Reshaping a nanobody against a DUF7718 protein

The starting design is a nanobody modelled against a DUF7718 domain-containing protein from Chloroflexota. All structures and changes in binding described here come from computation, and none has been measured.

Target sequence: MTEREFLIYLDPETRLCRYRHYHVSDGKEITEFRIQLEVLVKGEWYAVVRYDTAHGTPHRDILHPNGEQTKDWFEGYSVADVLTIGQSDIMENWPSYRDRFIKEMKK

Starting nanobody: QVQLQESGGGLVQPGGSLRLSCAASGSISIIRFMGWYRQPPGKQREWVATISSNGNTFYADSVKGRFAISRDNAKNTVYLQMNDLKPEDTAVYYCNAIRGRRRSWGQGTQVTVSS

Co-folded model of the target and the binder:
């Protein structure tokens, strides 16, 4: 069993958006993970989108400033495949996720 | 319930191309994720590609640059354009749709890449 944890700033010059990563491997396969996009707004960090394996099934949470969540359950997908999807989604689409969250905060 | 019907499989020579389609019926709302898995002969089912309702695409490493997934949200239909096909791409290709805690699979379409 190995664990890996790291943090990457997606906007290194301003450091307002970051990718947080955690996973566990049994040497051959990833068995669990939690990855999320975090955004700094008025001194507080907010999780904006998260992919994780909590509750046994990989899923995506879309997080809103009002505390509501939308969940997409990847039933039947492997843990590794959803990690790949989630990393790609966050790395490629974080500006859109940030803009949606900030827009929702101003309402 | 969502029902899925794949089409477009067939026999093709290495280097050739095929376009798979999968139409979803029984859904009123846009399905947030649709995609493809495949099962090669004698092997476990493996992920190929997934597309979100926003048009964001995700690919397994083995097909990046050769396959392109797309969708028509009005028809709830997903497409897989497969180019530069290799014998390793031989498999039954299954469409899937993810909606809440429910997952739908099609019956599959055979793709055979052989000279």
């Amino acid at each position: 069993m190995t664990e890996r944890e790291f943090l990457i700033y997606l906007d290194p010059e301003t450091r307002l958006c970051r990718y947080r990563h955690y996973h566990v491997s049994d040497g051959k396969e990833i068995t669990e993970f939690r990855i999320q996009l975090e955004v700094l707004v008025k001194g507080e960090w907010y999780a904006v989108v998260r992919y994780d394996t909590a509750h046994g099934t990989p899923h995506r949470d879309i997080l809103h400033p009002n505390g509501e969540q939308t969940k997409d359950w990847f039933e039947g997908y492997s843990v590794a495949d959803v990690l790949t999807i989630g990393q790609s989604d966050i790395m490629e689409n974080w500006p859109s996720y940030r803009d949606r969250f900030i827009k929702e905060m101003k309402k | 319930q969502v029902q899925l019907q794949e089409s477009g499989g067939g026999l093709v020579q290495p280097g050739g191309s095929l376009r798979l389609s999968c139409a979803a019926s029984g859904s009123i709302s846009i399905i947030r994720f649709m995609g493809w898995y495949r099962q090669p002969p004698g092997k476990q089912r493996e992920w190929v590609a997934t597309i979100s309702s926003n048009g964001n695409t995700f690919y397994a490493d083995s097909v990046k640059g050769r396959f392109a997934i797309s969708r028509d949200n009005a028809k709830n239909t997903v497409y897989l354009q497969m180019n530069d096909l290799k014998p390793e791409d031989t498999a039954v290709y299954y469409c899937n749709a993810i909606r809440g805690r429910r997952r739908s699979w099609g019956q599959g379409t055979q793709v055979t890449v052989s000279s």

Residues are numbered sequentially along each chain, with no antibody numbering scheme. The nanobody lies across a strand, loop and helix of the target. From CDR1, Arg32 forms a salt bridge with target Asp72, while Phe33 rests against target Arg60, Asp72 and Phe74. Framework Tyr37 and Trp47, CDR2 Thr50 and CDR3 Asn96 and Ile98 surround target Tyr77. Trp47 and CDR2 Phe58 cover the helix, and CDR3 Arg101 and Arg103 reach target Glu75. This design is the first running best, and each replacement is made in the nanobody.

1. If we change Asn56 to Pro, Phe58 to Tyr and Arg101 to Leu, does the nanobody hold the target any differently? Yes, it is predicted to hold far less well. In CDR2, Asn56 grazes target Asp89 and Asn93, and Phe58 lies on the helix, while Arg101 pairs with target Glu75. The new design has no reliable placement. Proline restricts the backbone, tyrosine adds a hydroxyl and leucine removes a charge, so any of them could be responsible.

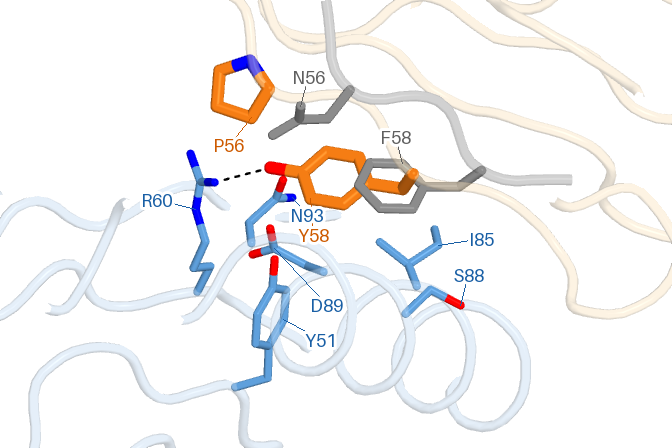
Phe58 to Tyr and Asn56 to Pro near target Ile85, Ser88, Asp89 and Asn93, with old side chains gray, new ones orange and target residues blue. Throughout, dashed lines are the polar contacts of just the one model drawn; the discussion ignores those that don't recur across predictions.

2. What is the verdict on Phe33 to Tyr? Strongly unfavourable, with much weaker predicted binding. The original CDR1 ring fits against target Arg60, Asp72 and Phe74, and adding just a hydroxyl leaves the pose uncertain. This suggests a snug site with no room, or no partner, for the extra polar group.

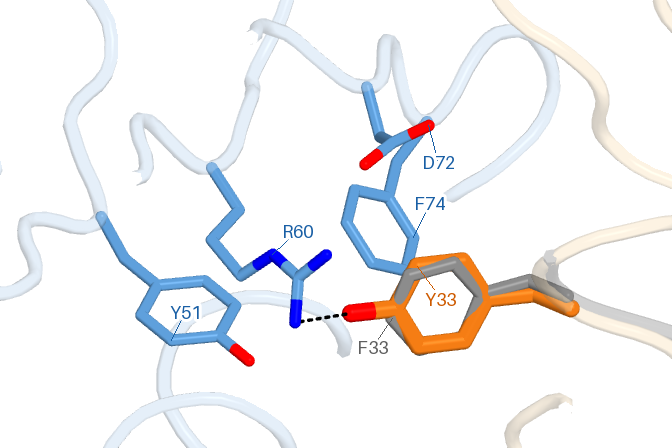
Phe33 to Tyr beside target Tyr51, Arg60, Asp72 and Phe74.

3. How would you describe the impact of Phe33 to Ile? Very negative, the prediction says. Isoleucine keeps the position hydrophobic, yet no dependable complex emerges. A short, branched side chain probably cannot reproduce the flat face that phenylalanine offers target Arg60 and Phe74, so shape appears to matter as well as polarity.

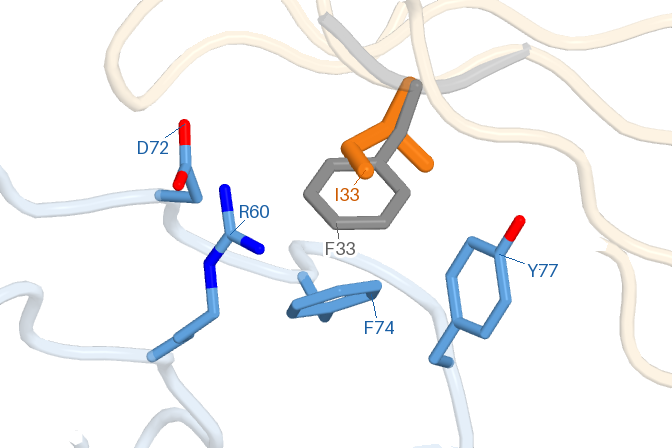
Phe33 to Ile, laid onto the earlier pose, near target Arg60, Asp72, Phe74 and Tyr77.

4. Can we order Arg32 to Met, Gly100 to Ile and Arg101 to Asn without worrying about binding? No, binding is expected to drop sharply. Neutral side chains cannot make the arginines' salt bridges to target Asp72 and Glu75. Isoleucine also adds bulk in CDR3 where Gly100 just brushes target Trp73. The model cannot place this design with confidence, and the effects of charge and crowding cannot be separated.

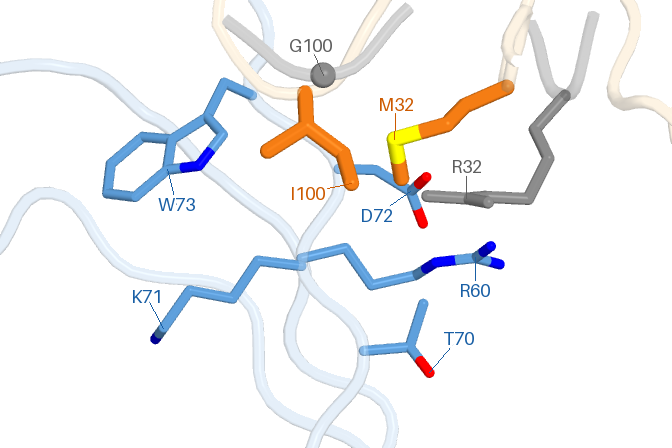
Arg32 to Met and Gly100 to Ile, laid onto the earlier pose, near target Arg60, Asp72 and Trp73.

5. Should we keep, cut or be indifferent to Asn96 to Gly with Gly100 to Ser? Cut them, as predicted binding is far worse. Asn96 both hydrogen-bonds to target Tyr77 and nestles against it, and glycine has no side chain for either job. Serine may also limit how CDR3 bends near target Trp73. With no trustworthy pose, both explanations remain open.

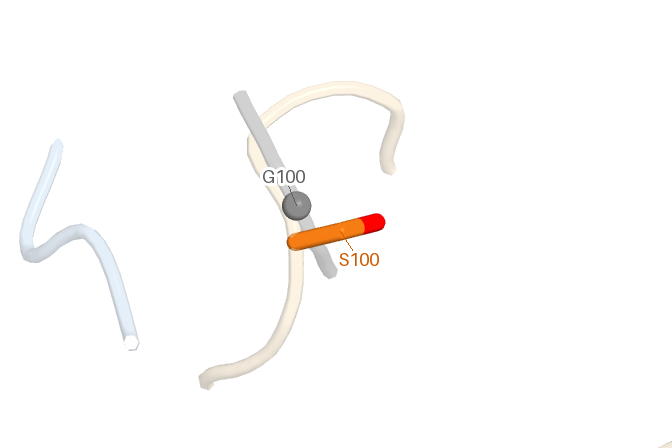
Gly100 to Ser, with no target residue close enough to be drawn.

6. Does the grip change with Phe33 to Tyr, Arg101 to Ile and Arg103 to Trp? Yes, the modelled grip is much poorer. Both arginines meet target Glu75, Arg101 through its charge and Arg103 through a hydrogen bond to that residue's backbone, and the variant finds no convincing fit. Since Tyr33 is already damaging alone, we learn little about the hydrophobic CDR3 replacements.

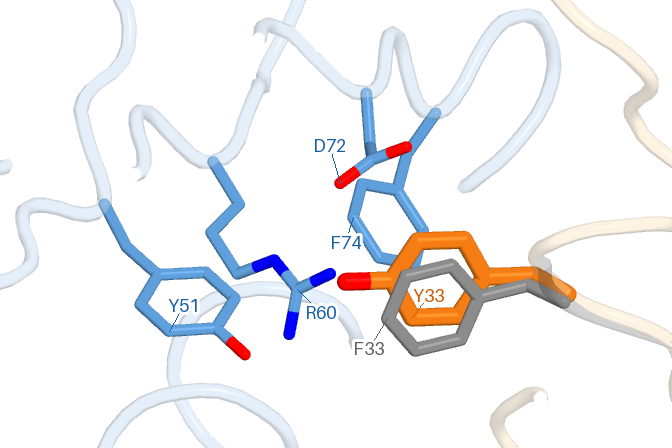
Phe33 to Tyr, laid onto the earlier pose, among target Tyr51, Arg60, Asp72 and Phe74.

7. What is the verdict on Phe33 to Trp, Asn96 to Ser and Arg101 to Glu? Unfavourable, with a large computed loss of binding. The pose becomes unreliable, so the reasons are inferences. Tryptophan may overfill the space beside target Phe74, serine may fall short of target Tyr77, and glutamate puts a negative charge where arginine paired with target Glu75.

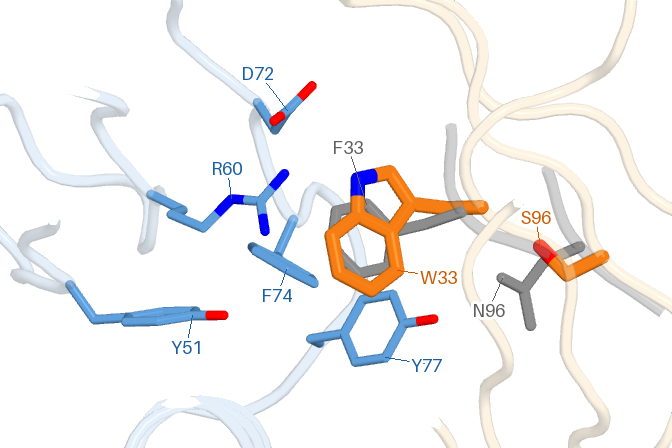
Phe33 to Trp and Asn96 to Ser near target Arg60, Asp72, Phe74 and Tyr77.

8. What impact do Thr57 to Ser and Arg101 to Ala have? A negative one, according to the prediction. In CDR2, Thr57 only skims target Glu92, and serine makes no lasting contact. Ala101 gives up both the packing against target Trp73 and the salt bridge, retaining only a faint touch on target Glu75. Shortening the arginine is the likelier cause, although it is not tested alone.

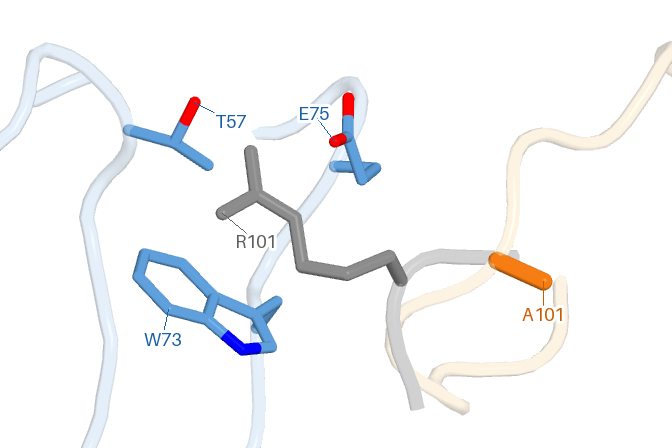
Arg101 to Ala near target Trp73 and Glu75.

9. Is Phe58 to Leu safe to order? No, predicted binding falls steeply. Phe58 spreads over target Ile85, Ser88 and Asp89, and with leucine there the nanobody has no well-defined position. This single replacement suggests that the helix surface needs a broad ring, which a smaller aliphatic group cannot match.

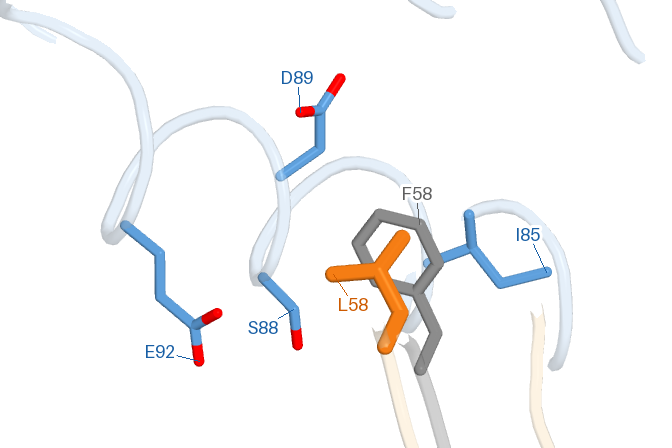
Phe58 to Leu beside target Ile85, Ser88, Asp89 and Glu92.

10. What is the call on Arg101 to Phe with Arg103 to Val: keep, cut or indifferent? Cut, because modelled binding worsens greatly. Phenylalanine could in principle lean on target Trp73 as Arg101 does, but no credible pose results. Neither new side chain can hydrogen-bond, which may suit the surroundings of acidic target Glu75 poorly.

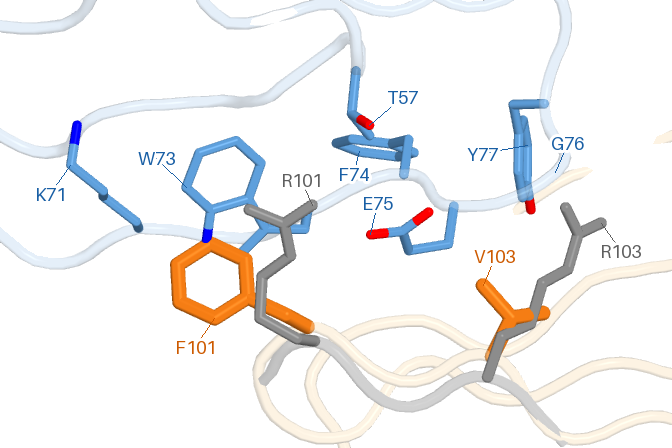
Arg101 to Phe and Arg103 to Val, laid onto the earlier pose, near target Trp73, Phe74, Glu75 and Tyr77.

11. If we swap Thr57 to Gly and Arg102 to Thr, does the nanobody hold on any differently? Yes, it is predicted to hold on better. The faint contact between Thr57 and target Glu92 disappears, and CDR3 position 102 has no persistent contact before or after. The contacts do not explain the gain, though altered loop conformations might. Both replacements enter the running best.

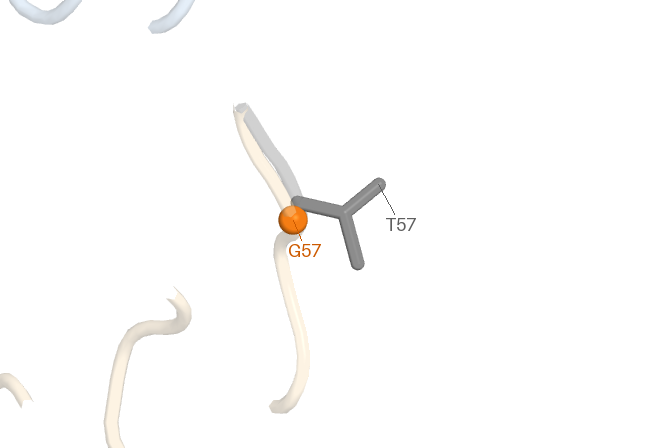
Thr57 to Gly, with no target residue near enough to be drawn.

12. What is the verdict on Gly35 to Asp, Asn56 to Leu and Gly100 to Glu? Unfavourable, with predicted binding far below the running best. The original residues make only glancing contacts: Gly35 in CDR1 with target Tyr77, Asn56 with target Asp89 and Asn93, and Gly100 with target Trp73. The variant cannot be placed reliably. Acids replacing glycines may crowd an already acidic site, and leucine seems ill matched to polar neighbours.

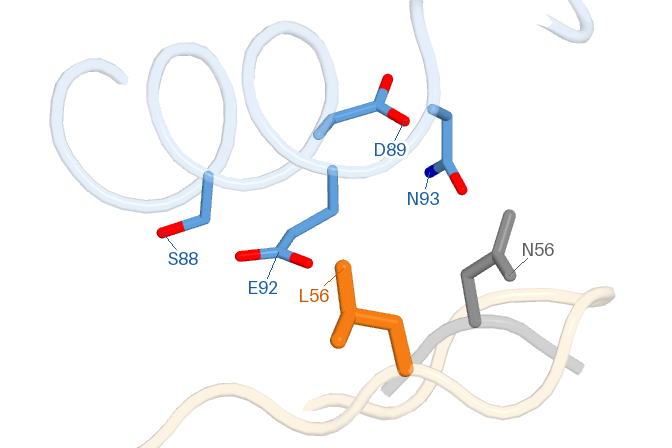
Asn56 to Leu near target Ser88, Asp89, Glu92 and Asn93.

13. How would you describe the effect of Ile31 to Phe, Ser52 to Asn and Gly55 to Asn? Positive, by prediction. Positions 31 in CDR1 and 55 in CDR2 stay out of regular contact, while Asn52 in CDR2 now lightly reaches target Asp89 and Asn93, plausible neighbours for an amide. Meanwhile, target Tyr77 loses its packing with Trp47 and its hydrogen bond with Thr50. The contacts give no clear reason for the gain, and all three replacements are carried forward.

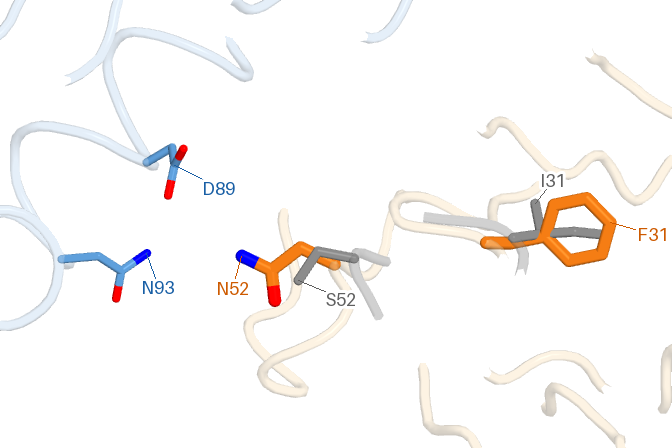
Ser52 to Asn and Ile31 to Phe, shown with target Asp89 and Asn93.

14. Can we order Arg32 to Ala, Asn96 to Asp and Arg101 to Thr without concern? No, a large drop in binding is expected. Asp96 preserves the hydrogen bond and packing with target Tyr77. Ala32 still touches target Asp72 and Thr101 still touches target Trp73, but the salt bridges vanish, as does the hydrogen bond from Tyr37 to target Asp81. Ending the repulsion between Arg32 and target Arg60, and gaining contact between Arg103 and target Tyr77, does not compensate. Losing positive charge while adding an acid probably suits this surface badly.

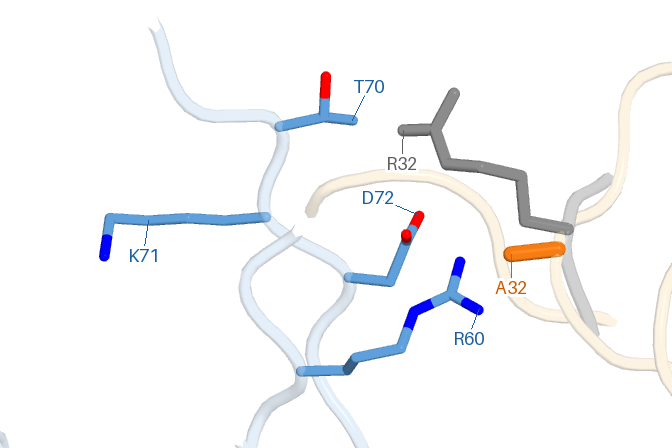
Arg32 to Ala near target Arg60, Thr70, Lys71 and Asp72.

15. Do we keep, cut or shrug at Phe33 to Leu with Ile98 to Leu? Cut, since computed binding is much worse. Phe33 and Ile98 both press on target Asp72 and Phe74, with Ile98 also meeting target Tyr77. Two leucines leave the docking in doubt. Losing the ring at 33 could be enough, judging by the isoleucine result, so the cost of Leu98 is unknown.

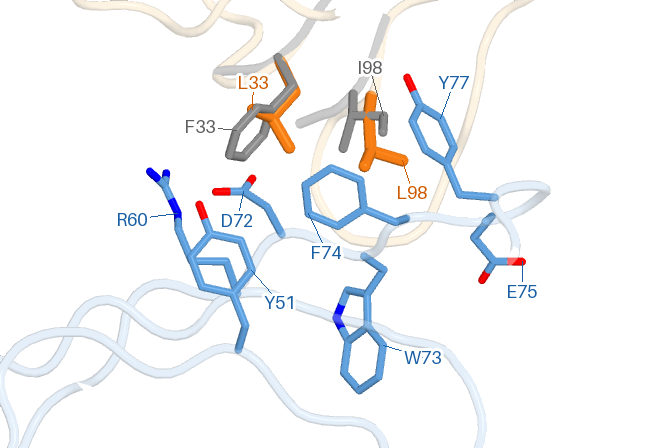
Phe33 to Leu and Ile98 to Leu, laid onto the earlier pose, near target Arg60, Asp72, Phe74 and Tyr77.

16. Does Arg103 to Thr change the nanobody's hold? Yes, the predicted hold improves. In the running best, Arg103 simply rests against target Glu75, its earlier hydrogen bond already gone, and the smaller, polar threonine keeps that contact. Thr50 regains its hydrogen bond to target Tyr77, while Arg101 loses its salt bridge to target Glu75. The nanobody may be settling more favourably around the tyrosine, and the replacement is kept.

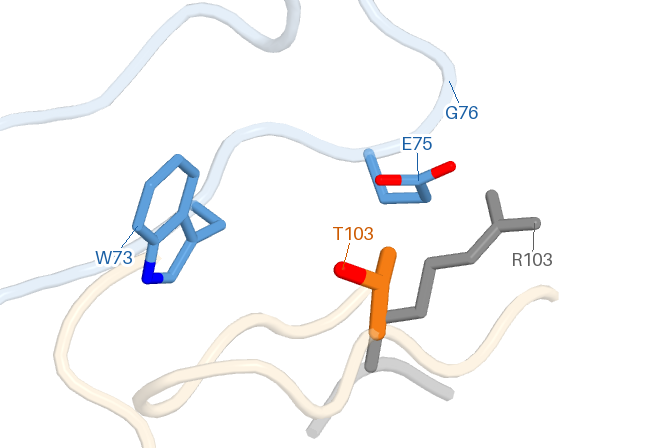
Arg103 to Thr beside target Trp73, Glu75 and Gly76.

The best design overall carries Ile31 to Phe, Ser52 to Asn, Gly55 to Asn, Thr57 to Gly, Arg102 to Thr and Arg103 to Thr. It is predicted to bind far better than the start, with a confidently modelled interface.

Final nanobody: QVQLQESGGGLVQPGGSLRLSCAASGSISIFRFMGWYRQPPGKQREWVATINSNNNGFYADSVKGRFAISRDNAKNTVYLQMNDLKPEDTAVYYCNAIRGRTTSWGQGTQVTVSS

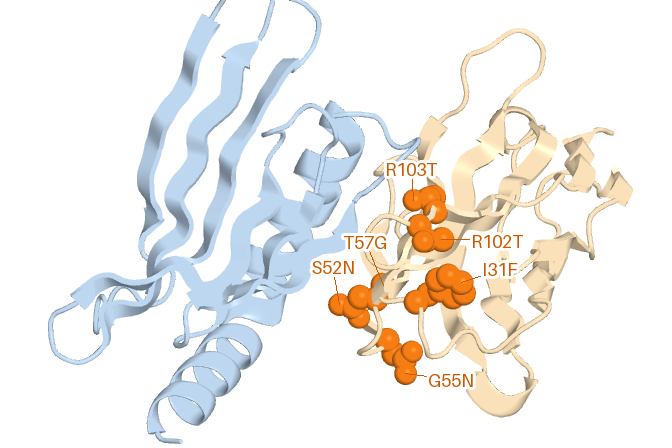
The whole final complex, with the target pale blue, the nanobody pale orange and side chains that differ from the start as orange spheres.

For this target, the predictions most clearly favour phenylalanine at nanobody position 33, against target Arg60, Asp72 and Phe74, and at 58, against the helix at target Ile85, Ser88 and Asp89. Target Tyr77 is enclosed by hydrogen bonds from Thr50 and Asn96 and packing from Tyr37, Ile98 and Trp105. Trp47 covers the helix, and Asn56 hydrogen-bonds to target Asn93.

With less certainty, since their replacements come only in groups, the predictions favour Arg32 opposite target Asp72, Gly100 with its backbone bonded to target Asp72 and Trp73, and Arg101 against target Trp73. The last may matter for its reach, as the final design does without its salt bridge. Position 103 does well with a small polar side chain. The changes to avoid are altering either phenylalanine and, more tentatively, filling in Gly35 or Gly100 or adding acids to this face. The predicted gains all come from the margins, with the central side chains left intact.